Engineer: The starting design is an antibody Fv against a DUF732 domain-containing protein from an unclassified Nyceiraevirus. How does it sit?

Target: MTACSSESEPVATTTVTESAAPSTWSSAAQDQTFLAQVELIDEFSSTSRASKIDMGRNVCVGYEQGKQMGVLQILIEEYNADAAASFMHAATSVYCPEHLR

Starting design: VH: EVKLVESGGGLVQPGGSLKLSCATSGFTVSDYHMYWVRQNSEKRLEWVAFIWSLGGPKFYADIVKGRFTISRDNAKNTLYLQMSRLKSEDTAMYYCTRSNKVTIGGKDSLFGLDDWGQGTLVTVSA VL: DIQMTQTTSSLSASLGDRVTISCRASQDVSKFVNWYQQKPDGTVKLLIFYASKLQSGVPSRFSGSGSGTDYSLTISNLEQEDIATYFCQQDYLPPYTFGGGTKLEIL

Folding the sequences together gives this model.
Amino acid sequence: MTACSSESEPVATTTVTESAAPSTWSSAAQDQTFLAQVELIDEFSSTSRASKIDMGRNVCVGYEQGKQMGVLQILIEEYNADAAASFMHAATSVYCPEHLR
Amino acid sequence: EVKLVESGGGLVQPGGSLKLSCATSGFTVSDYHMYWVRQNSEKRLEWVAFIWSLGGPKFYADIVKGRFTISRDNAKNTLYLQMSRLKSEDTAMYYCTRSNKVTIGGKDSLFGLDDWGQGTLVTVSA
Amino acid sequence: DIQMTQTTSSLSASLGDRVTISCRASQDVSKFVNWYQQKPDGTVKLLIFYASKLQSGVPSRFSGSGSGTDYSLTISNLEQEDIATYFCQQDYLPPYTFGGGTKLEIL
């Protein structure tokens, strides 16, 4: 397999290659990892895959701006505190691990 | 050219219902969070509701929570506000607005309501 | 909710003057303050975002400043087209509340 470079979205991490640390995952691979984590959160079961990914990326935009508390409040209001915290953690760990605590 | 055009306002009795629409054009609506803001007869601006770019999370002002529902249909480039159990204090000009593009790590950050419609008037009167 | 207070509800000035409109937040909003102009015909435009950043297409005679709880909009060299009501807004924490507005009249 060349360059580990499938174009399709359901990509698993491959094997041989020029190396990638987790922080260099492709956008498609990140999305699959993120979706797998948030599928464990019941409150998001009716939310589409595209919306989950958009929401996860908006969590990271909030962190980059210093607005993460406002994002948390929005998620708490729509869902609940535990679901919001779990979602925030999944999003930061996959899309912006530099903000993970 | 960015355009936001509100419609559906009118005169309604207390306890009544209205559904407002905002037709958008000139931008990719799915890249934007969308808002309803109202202005009362005293010219005070009140934030009403907010919905994320692909739907999902919504946030309402306490004074409308449980009575108003924000929604969007990105395929139709349209934002909605379903209003129920209307009160006299809901009398206002209702504006549809947007915030900057929703993108990760980019210059397109969520700052300010950079485009506003002309508004649609809702009058709640016995 | 974070309250935004514009204590001056109305202000008169002459063409060419410099005016400053103040806005105070009920808590620190970390510079997440925007300023809007509403013309007499009802048209609303964003002027300033993030306390001091000028929106594209807005004349440089408009400027914003502030931090913490205290923010201001300055309009220098007033022109006839600046007859409007000016609103501050915080977008730090929802609900994203507005100030009560300051109506500017030019003598």

Analyst: It covers a mostly helical surface. In the heavy chain (HC), CDR-H2 lays Trp52 against target Met55, Asn58, Val71 and Ile74, while framework Lys65 pairs with target Glu77. In the light chain (LC), Asp91 forms a salt bridge with target Lys67, and Pro94 rests on target Gly70, Gln73 and Ile74. Numbering is sequential along each chain, and residues marked HC or LC are the binder's. None of these designs has been made or assayed; all structures and outcomes are computed.

Engineer: The first round takes HC serine 53 to asparagine. Should it bind worse than the starting design?

Analyst: No, it is predicted to bind better, and it becomes the template, the best design so far. Serine hydrogen-bonds to target Asp54; the longer amide also reaches target Asn58. The pose shifts, giving HC Lys58 a salt bridge with target Glu78, so the gain may have several sources.

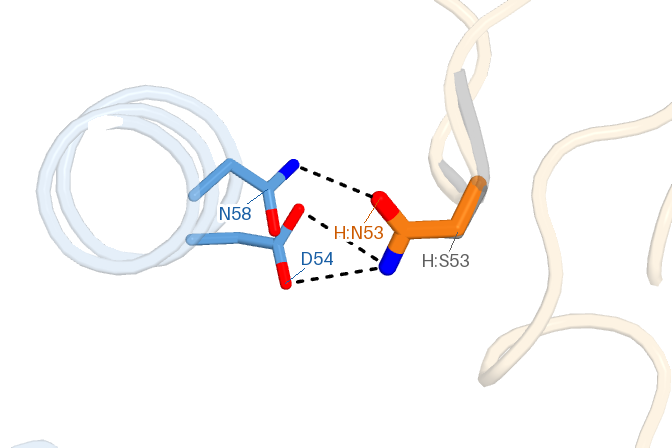
HC serine 53 to asparagine by target Asp54 and Asn58, with the old side chain gray, the new orange and the target blue. Throughout, dashed lines are the polar contacts of just the one model drawn; the text counts only contacts that most of the models share.

Engineer: How do HC glycine 56 to threonine and LC leucine 93 to tyrosine alter the interaction?

Analyst: The modelled interaction is enhanced, and both join the template. HC Thr56 hydrogen-bonds to target Tyr79, where glycine only grazed target Glu78. LC Tyr93 keeps leucine's contact with target Met69, spreads over Gly70 and Gln73, and hydrogen-bonds to the latter. The pose moves again, dropping the new salt bridge. Neither replacement can take sole credit.

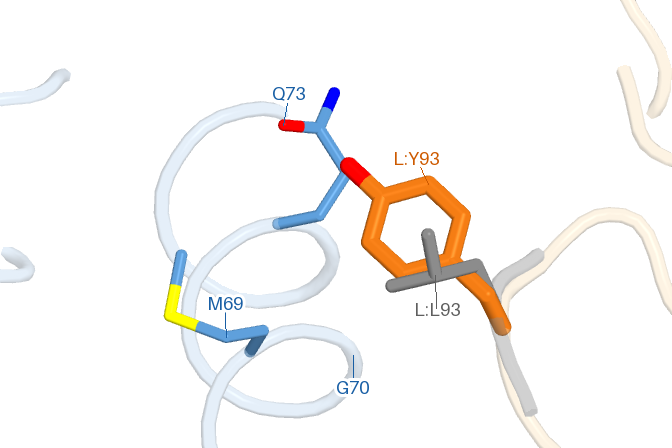
LC leucine 93 to tyrosine, with target Met69, Gly70 and Gln73.

Engineer: Is the LC aspartate 91 to glutamine variant a poorer binder?

Analyst: Yes, far poorer by prediction. Aspartate holds target Lys67 through a salt bridge and a backbone hydrogen bond. With neutral, longer glutamine, no reliable pose emerges, suggesting that this charge pair anchors the complex.

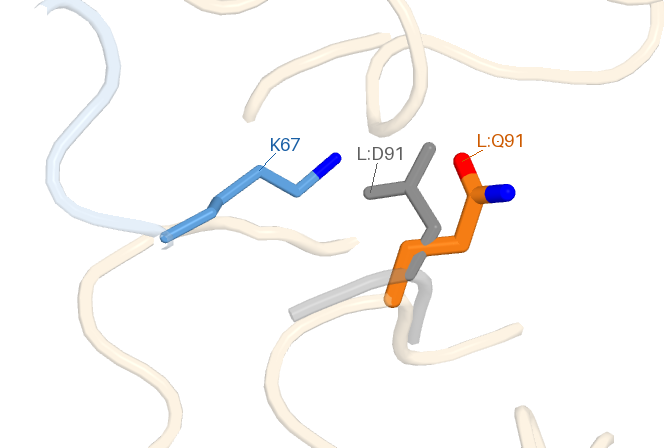
LC aspartate 91 to glutamine, overlaid on the earlier pose beside target Lys67.

Engineer: HC phenylalanine 111 to aspartate with LC phenylalanine 32 to isoleucine: worth it?

Analyst: Probably, yes. A gain is predicted, and both carry forward. The HC ring only brushed target Gln65, and aspartate finds no lasting partner. LC Ile32 keeps target Lys67 but gives up Gln65. Elsewhere, HC Lys101 gains a salt bridge to target Asp54, and HC Ile104 meets target Arg57 and Cys60. The benefit may therefore be indirect, through a resettled CDR-H3.

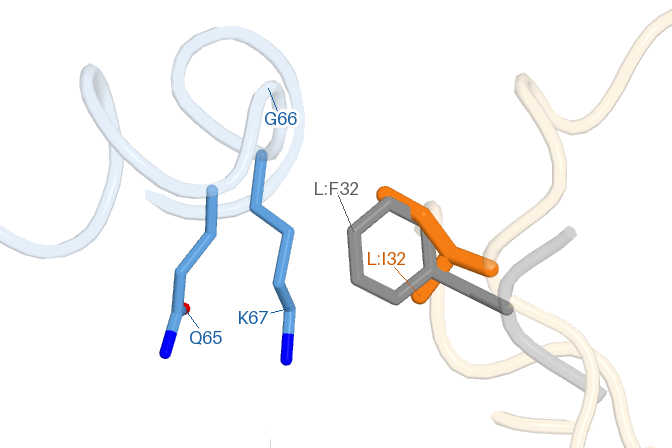
LC phenylalanine 32 to isoleucine, with target Gln65, Gly66 and Lys67.

Engineer: Should HC leucine 54 to phenylalanine with LC isoleucine 32 to glutamine bind worse than the template?

Analyst: Yes, it is expected to bind worse. HC Phe54 extends leucine's contact with target Asp54 to Ala50 and Ser51. LC Gln32 stays against target Lys67 and adds a hydrogen bond to the target's Gln65 backbone. These added contacts do not explain the decline.

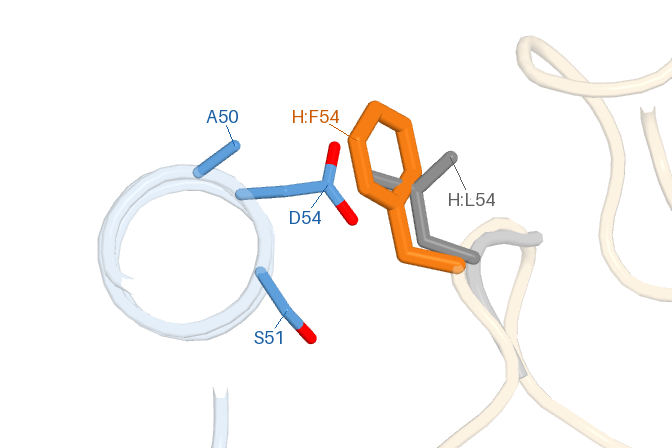
HC leucine 54 to phenylalanine, with target Ala50, Ser51 and Asp54.

Engineer: What does HC isoleucine 104 to lysine do to the interaction?

Analyst: It leaves predicted binding about the same, so the template stands. Isoleucine's contacts with target Arg57 and Cys60 vanish, as does the HC Gly105 backbone bond to target Glu64. HC Lys101 gains a hydrogen bond to target Asn58, which may compensate.

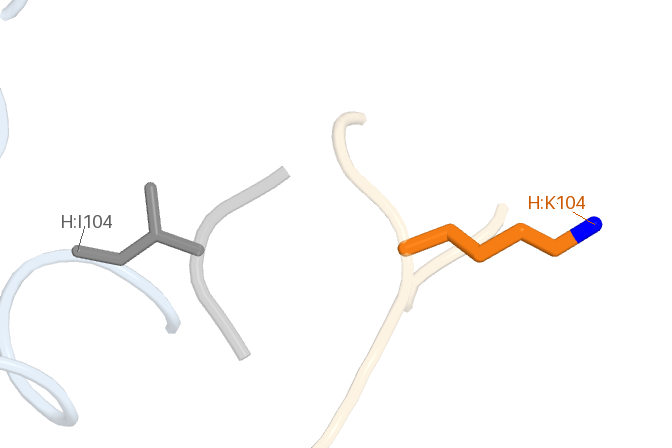
HC isoleucine 104 to lysine, with the old binder overlaid on the new pose.

Engineer: Do HC leucine 110 to serine and LC tyrosine 92 to arginine make a poorer binder?

Analyst: Yes, a poorer one in the predictions. Serine retains little of leucine's contact with target Gln65. Tyrosine skimmed target Gly66, Lys67 and Gly70; arginine skims only Gly70. The HC Lys101 salt bridge also goes. A positive charge near target Lys67 could be unfavorable, but this pair cannot establish that.

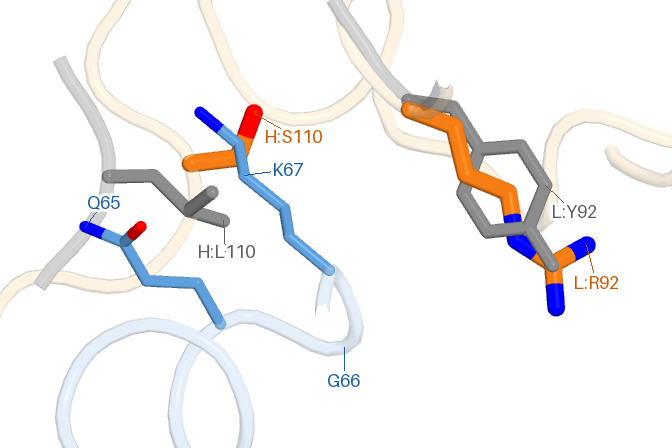
LC tyrosine 92 to arginine and HC leucine 110 to serine, with target Gln65, Gly66 and Lys67.

Engineer: Are HC serine 109 to glycine and LC aspartate 91 to glycine worth making?

Analyst: Probably not; binding is predicted to fall sharply. Neither glycine keeps a stable contact, the pose shifts, and HC Lys101 loses target Asp54. Serine only grazed target Gln65, so losing aspartate's hold on target Lys67 is the likelier cause, consistent with the glutamine result.

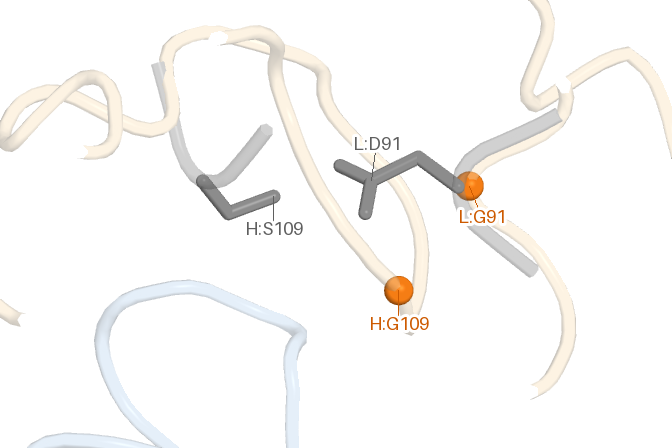
LC aspartate 91 and HC serine 109 to glycine, with the old binder overlaid on the new pose.

Engineer: Should HC leucine 110 to alanine bind worse?

Analyst: No, it is predicted to roughly match the template, which stays. Alanine gives up leucine's contact with target Gln65, so that contact seems dispensable. This points toward LC Arg92 in the earlier pair, although serine is more polar than alanine and may carry its own cost.

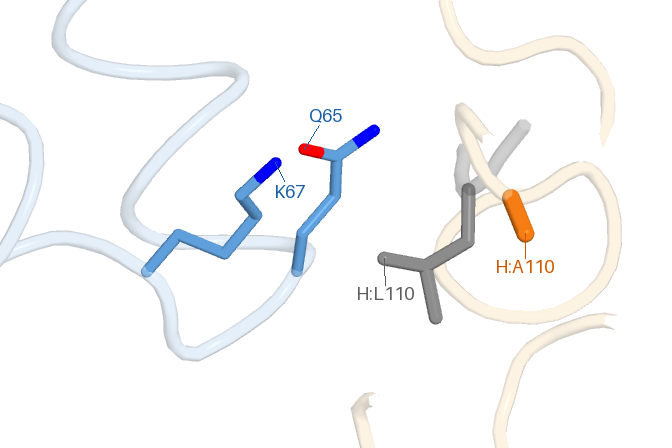
HC leucine 110 to alanine, with target Gln65 and Lys67.

Engineer: How does LC proline 94 to alanine change the interaction?

Analyst: The computed interaction is greatly diminished. Proline fits against target Gly70, Gln73 and Ile74, whereas the alanine variant has no dependable placement. The ring probably supplies both a compact nonpolar surface and a backbone restraint that shapes CDR-L3.

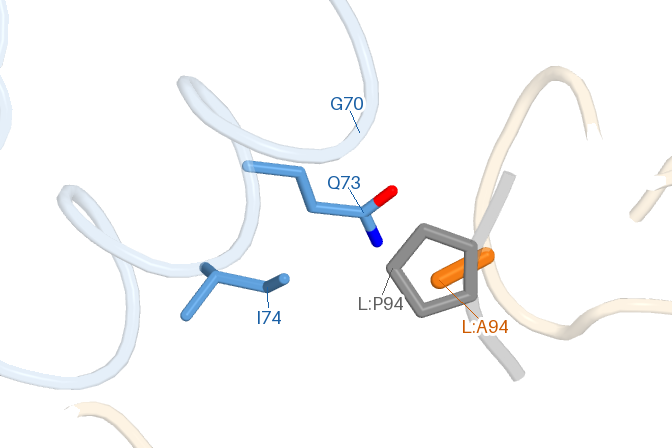
LC proline 94 to alanine, with target Gly70, Gln73 and Ile74.

Engineer: Is HC threonine 103 to asparagine with LC proline 94 to valine a poorer binder?

Analyst: Yes, it is modelled as poorer. HC Asn103 loses threonine's faint contact with target Val61 and Glu64. LC Val94 keeps target Gln73 and Ile74 and adds a backbone bond to Gln73, but leaves Gly70. Although CDR-H3 gains contact with target Gln65, HC Thr56 loses target Tyr79. Valine may partly mimic proline's bulk without its rigidity.

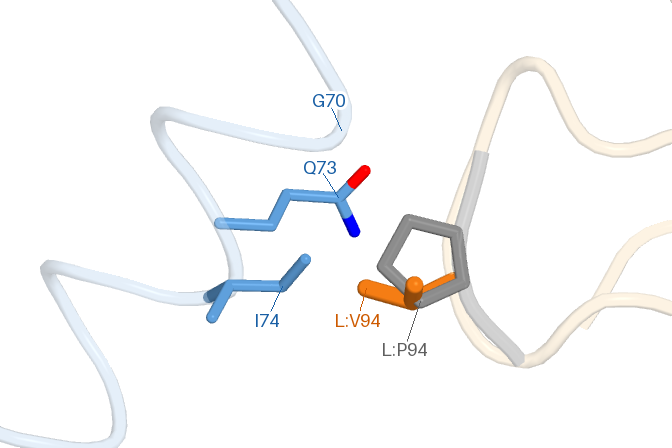
LC proline 94 to valine, with target Gly70, Gln73 and Ile74.

Engineer: What about HC asparagine 53 to isoleucine with LC aspartate 91 to serine? Worth it?

Analyst: Probably not; a steep fall is predicted, with no trustworthy pose. Isoleucine's side chain cannot replace asparagine's hydrogen bonds to target Asp54 and Asn58, and serine has no charge for target Lys67. The LC replacement could be enough by itself, so isoleucine's cost is unknown.

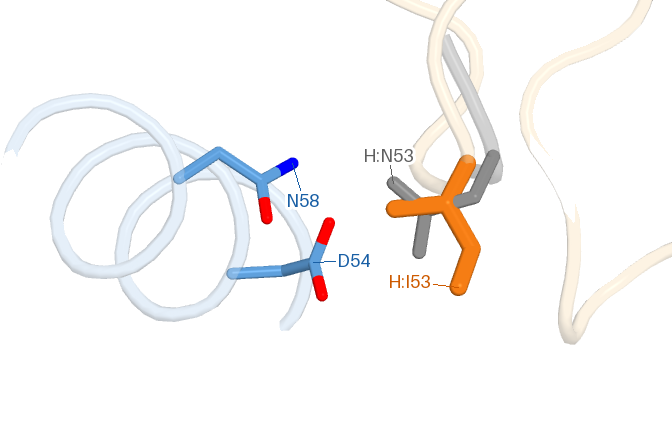
HC asparagine 53 to isoleucine, overlaid on the earlier pose beside target Asp54 and Asn58.

Engineer: Should LC proline 94 to threonine bind worse than the template?

Analyst: Yes, far worse by prediction. Threonine trades proline's snug fit for hydrogen bonding to target Gln73. Meanwhile HC Thr56, Lys58 and Gly105 lose their bonds to target Tyr79, Glu78 and Glu64, respectively. This suggests the proline helps seat the HC too.

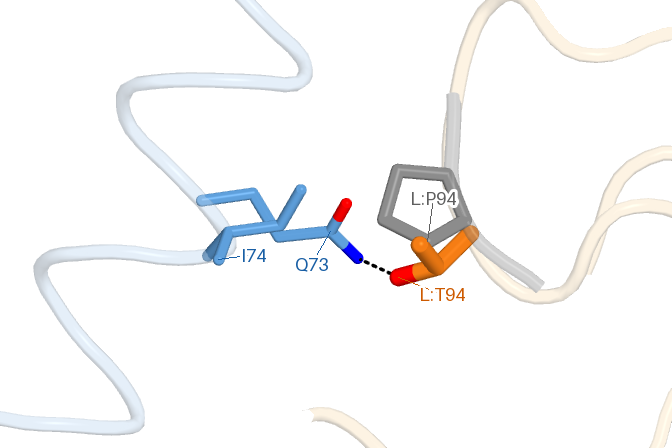
LC proline 94 to threonine by target Gln73 and Ile74, with the old binder overlaid on the new pose.

Engineer: How does LC tyrosine 96 to arginine affect the interaction?

Analyst: It is predicted to weaken it severely, leaving no credible pose. Tyrosine only brushes target Ile74, which hardly explains so large a loss. This position commonly lies where HC and LC meet, so a charge might disturb the support for their loops.

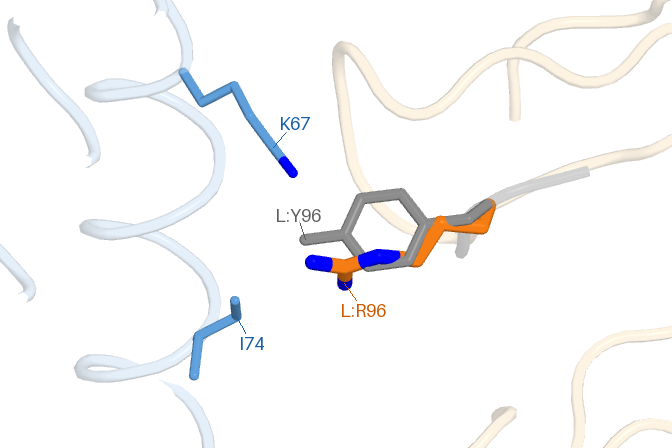
LC tyrosine 96 to arginine, overlaid on the earlier pose with target Lys67 and Ile74.

Engineer: Do HC tryptophan 52 to glycine and HC lysine 101 to alanine give a poorer binder?

Analyst: Yes, a much poorer one is expected, and its placement is uncertain. The pair removes both the broad ring against target Met55, Asn58 and Val71 and the salt bridge to target Asp54. Either loss could matter; their shares cannot be separated.

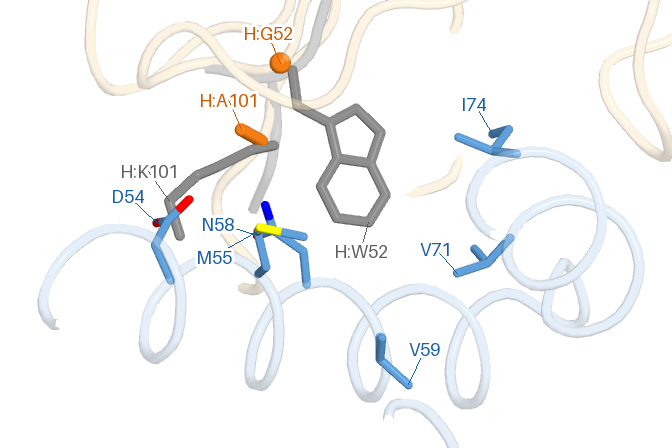
HC tryptophan 52 to glycine and lysine 101 to alanine, overlaid on the earlier pose with target Asp54, Met55, Asn58, Val59, Val71 and Ile74.

Engineer: Is HC proline 57 to asparagine with LC proline 94 to phenylalanine worthwhile?

Analyst: Probably not; predicted binding drops a long way. HC Pro57 nestles among target Met55, Ile74, Leu75 and Glu78, but asparagine keeps only Ile74. LC Phe94 retains proline's partners and adds a backbone bond to target Gln73, yet HC bonds to target Tyr79, Glu78 and Asp54 disappear. Loop shape may matter as much as local contact.

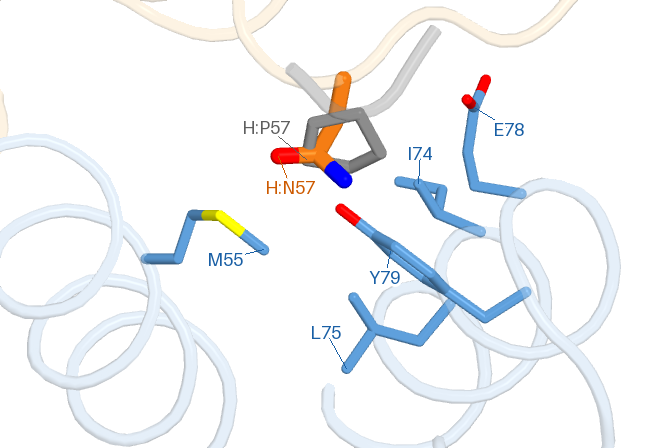
HC proline 57 to asparagine, with target Met55, Ile74, Leu75, Glu78 and Tyr79.

Engineer: Should HC leucine 54 to glycine with HC proline 57 to asparagine bind worse?

Analyst: Yes, far worse in the predictions, with no convincing pose. Glycine removes the side chain lying against target Asp54, and asparagine puts a polar group at a largely nonpolar patch. Both may loosen CDR-H2, though neither is examined alone.

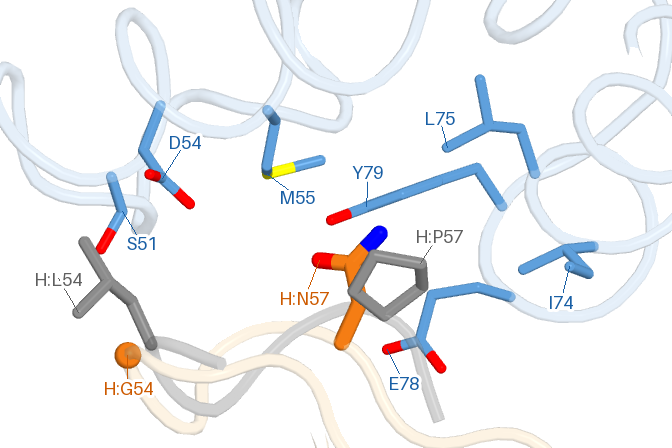
HC proline 57 to asparagine and leucine 54 to glycine, overlaid on the earlier pose with target Ser51, Asp54, Met55, Ile74, Leu75, Glu78 and Tyr79.

Engineer: How do HC asparagine 53 to threonine and LC proline 94 to threonine alter the interaction?

Analyst: The modelled interaction is much diminished. HC Thr53 preserves asparagine's bonds to target Asp54 and Asn58. LC Thr94 hydrogen-bonds to target Gln73 and touches Ile74 but leaves Gly70, and the HC again loses its bonds to target Tyr79 and Glu78. LC Thr94 alone gives a large predicted loss, making it the likely cause.

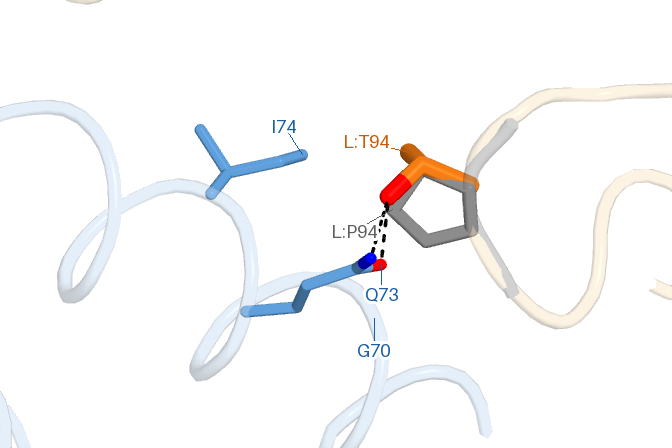
LC proline 94 to threonine, with target Gly70, Gln73 and Ile74.

Engineer: Which design is best overall?

Analyst: The template from round four, carrying HC Asn53, Thr56 and Asp111 with LC Ile32 and Tyr93. It is predicted to bind far better than the start, with a confidently modelled interface.

Final design: VH: EVKLVESGGGLVQPGGSLKLSCATSGFTVSDYHMYWVRQNSEKRLEWVAFIWNLGTPKFYADIVKGRFTISRDNAKNTLYLQMSRLKSEDTAMYYCTRSNKVTIGGKDSLDGLDDWGQGTLVTVSA VL: DIQMTQTTSSLSASLGDRVTISCRASQDVSKIVNWYQQKPDGTVKLLIFYASKLQSGVPSRFSGSGSGTDYSLTISNLEQEDIATYFCQQDYYPPYTFGGGTKLEIL

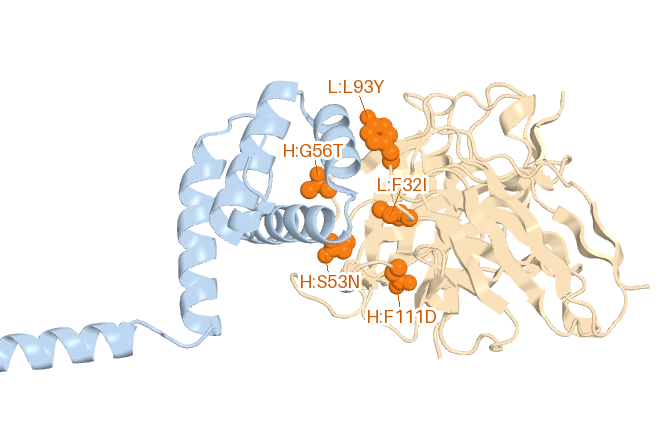
The whole final complex, with the target pale blue, the binder pale orange and side chains differing from the start as orange spheres.

Engineer: What does this target want from a binder?

Analyst: The predictions favor an acidic side chain at LC 91 for target Lys67, proline at LC 94 against target Gly70, Gln73 and Ile74, and tyrosine kept at LC 96. Single replacements support each of these. They also favor a small hydrogen-bonding side chain at HC 53, such as asparagine, for target Asp54 and Asn58.

With evidence only from paired replacements, they favor HC Trp52 and Pro57 on the nonpolar patch around target Met55, HC Lys101 opposite target Asp54, HC Thr56 reaching target Tyr79, and LC Tyr93 over target Met69 and Gln73. HC 104 and 110 tolerate some change.

They disfavor neutralizing LC Asp91, replacing the interface prolines, and putting arginine at LC 96 or possibly LC 92. An added hydrogen bond is no predicted gain when it costs the loop its fit.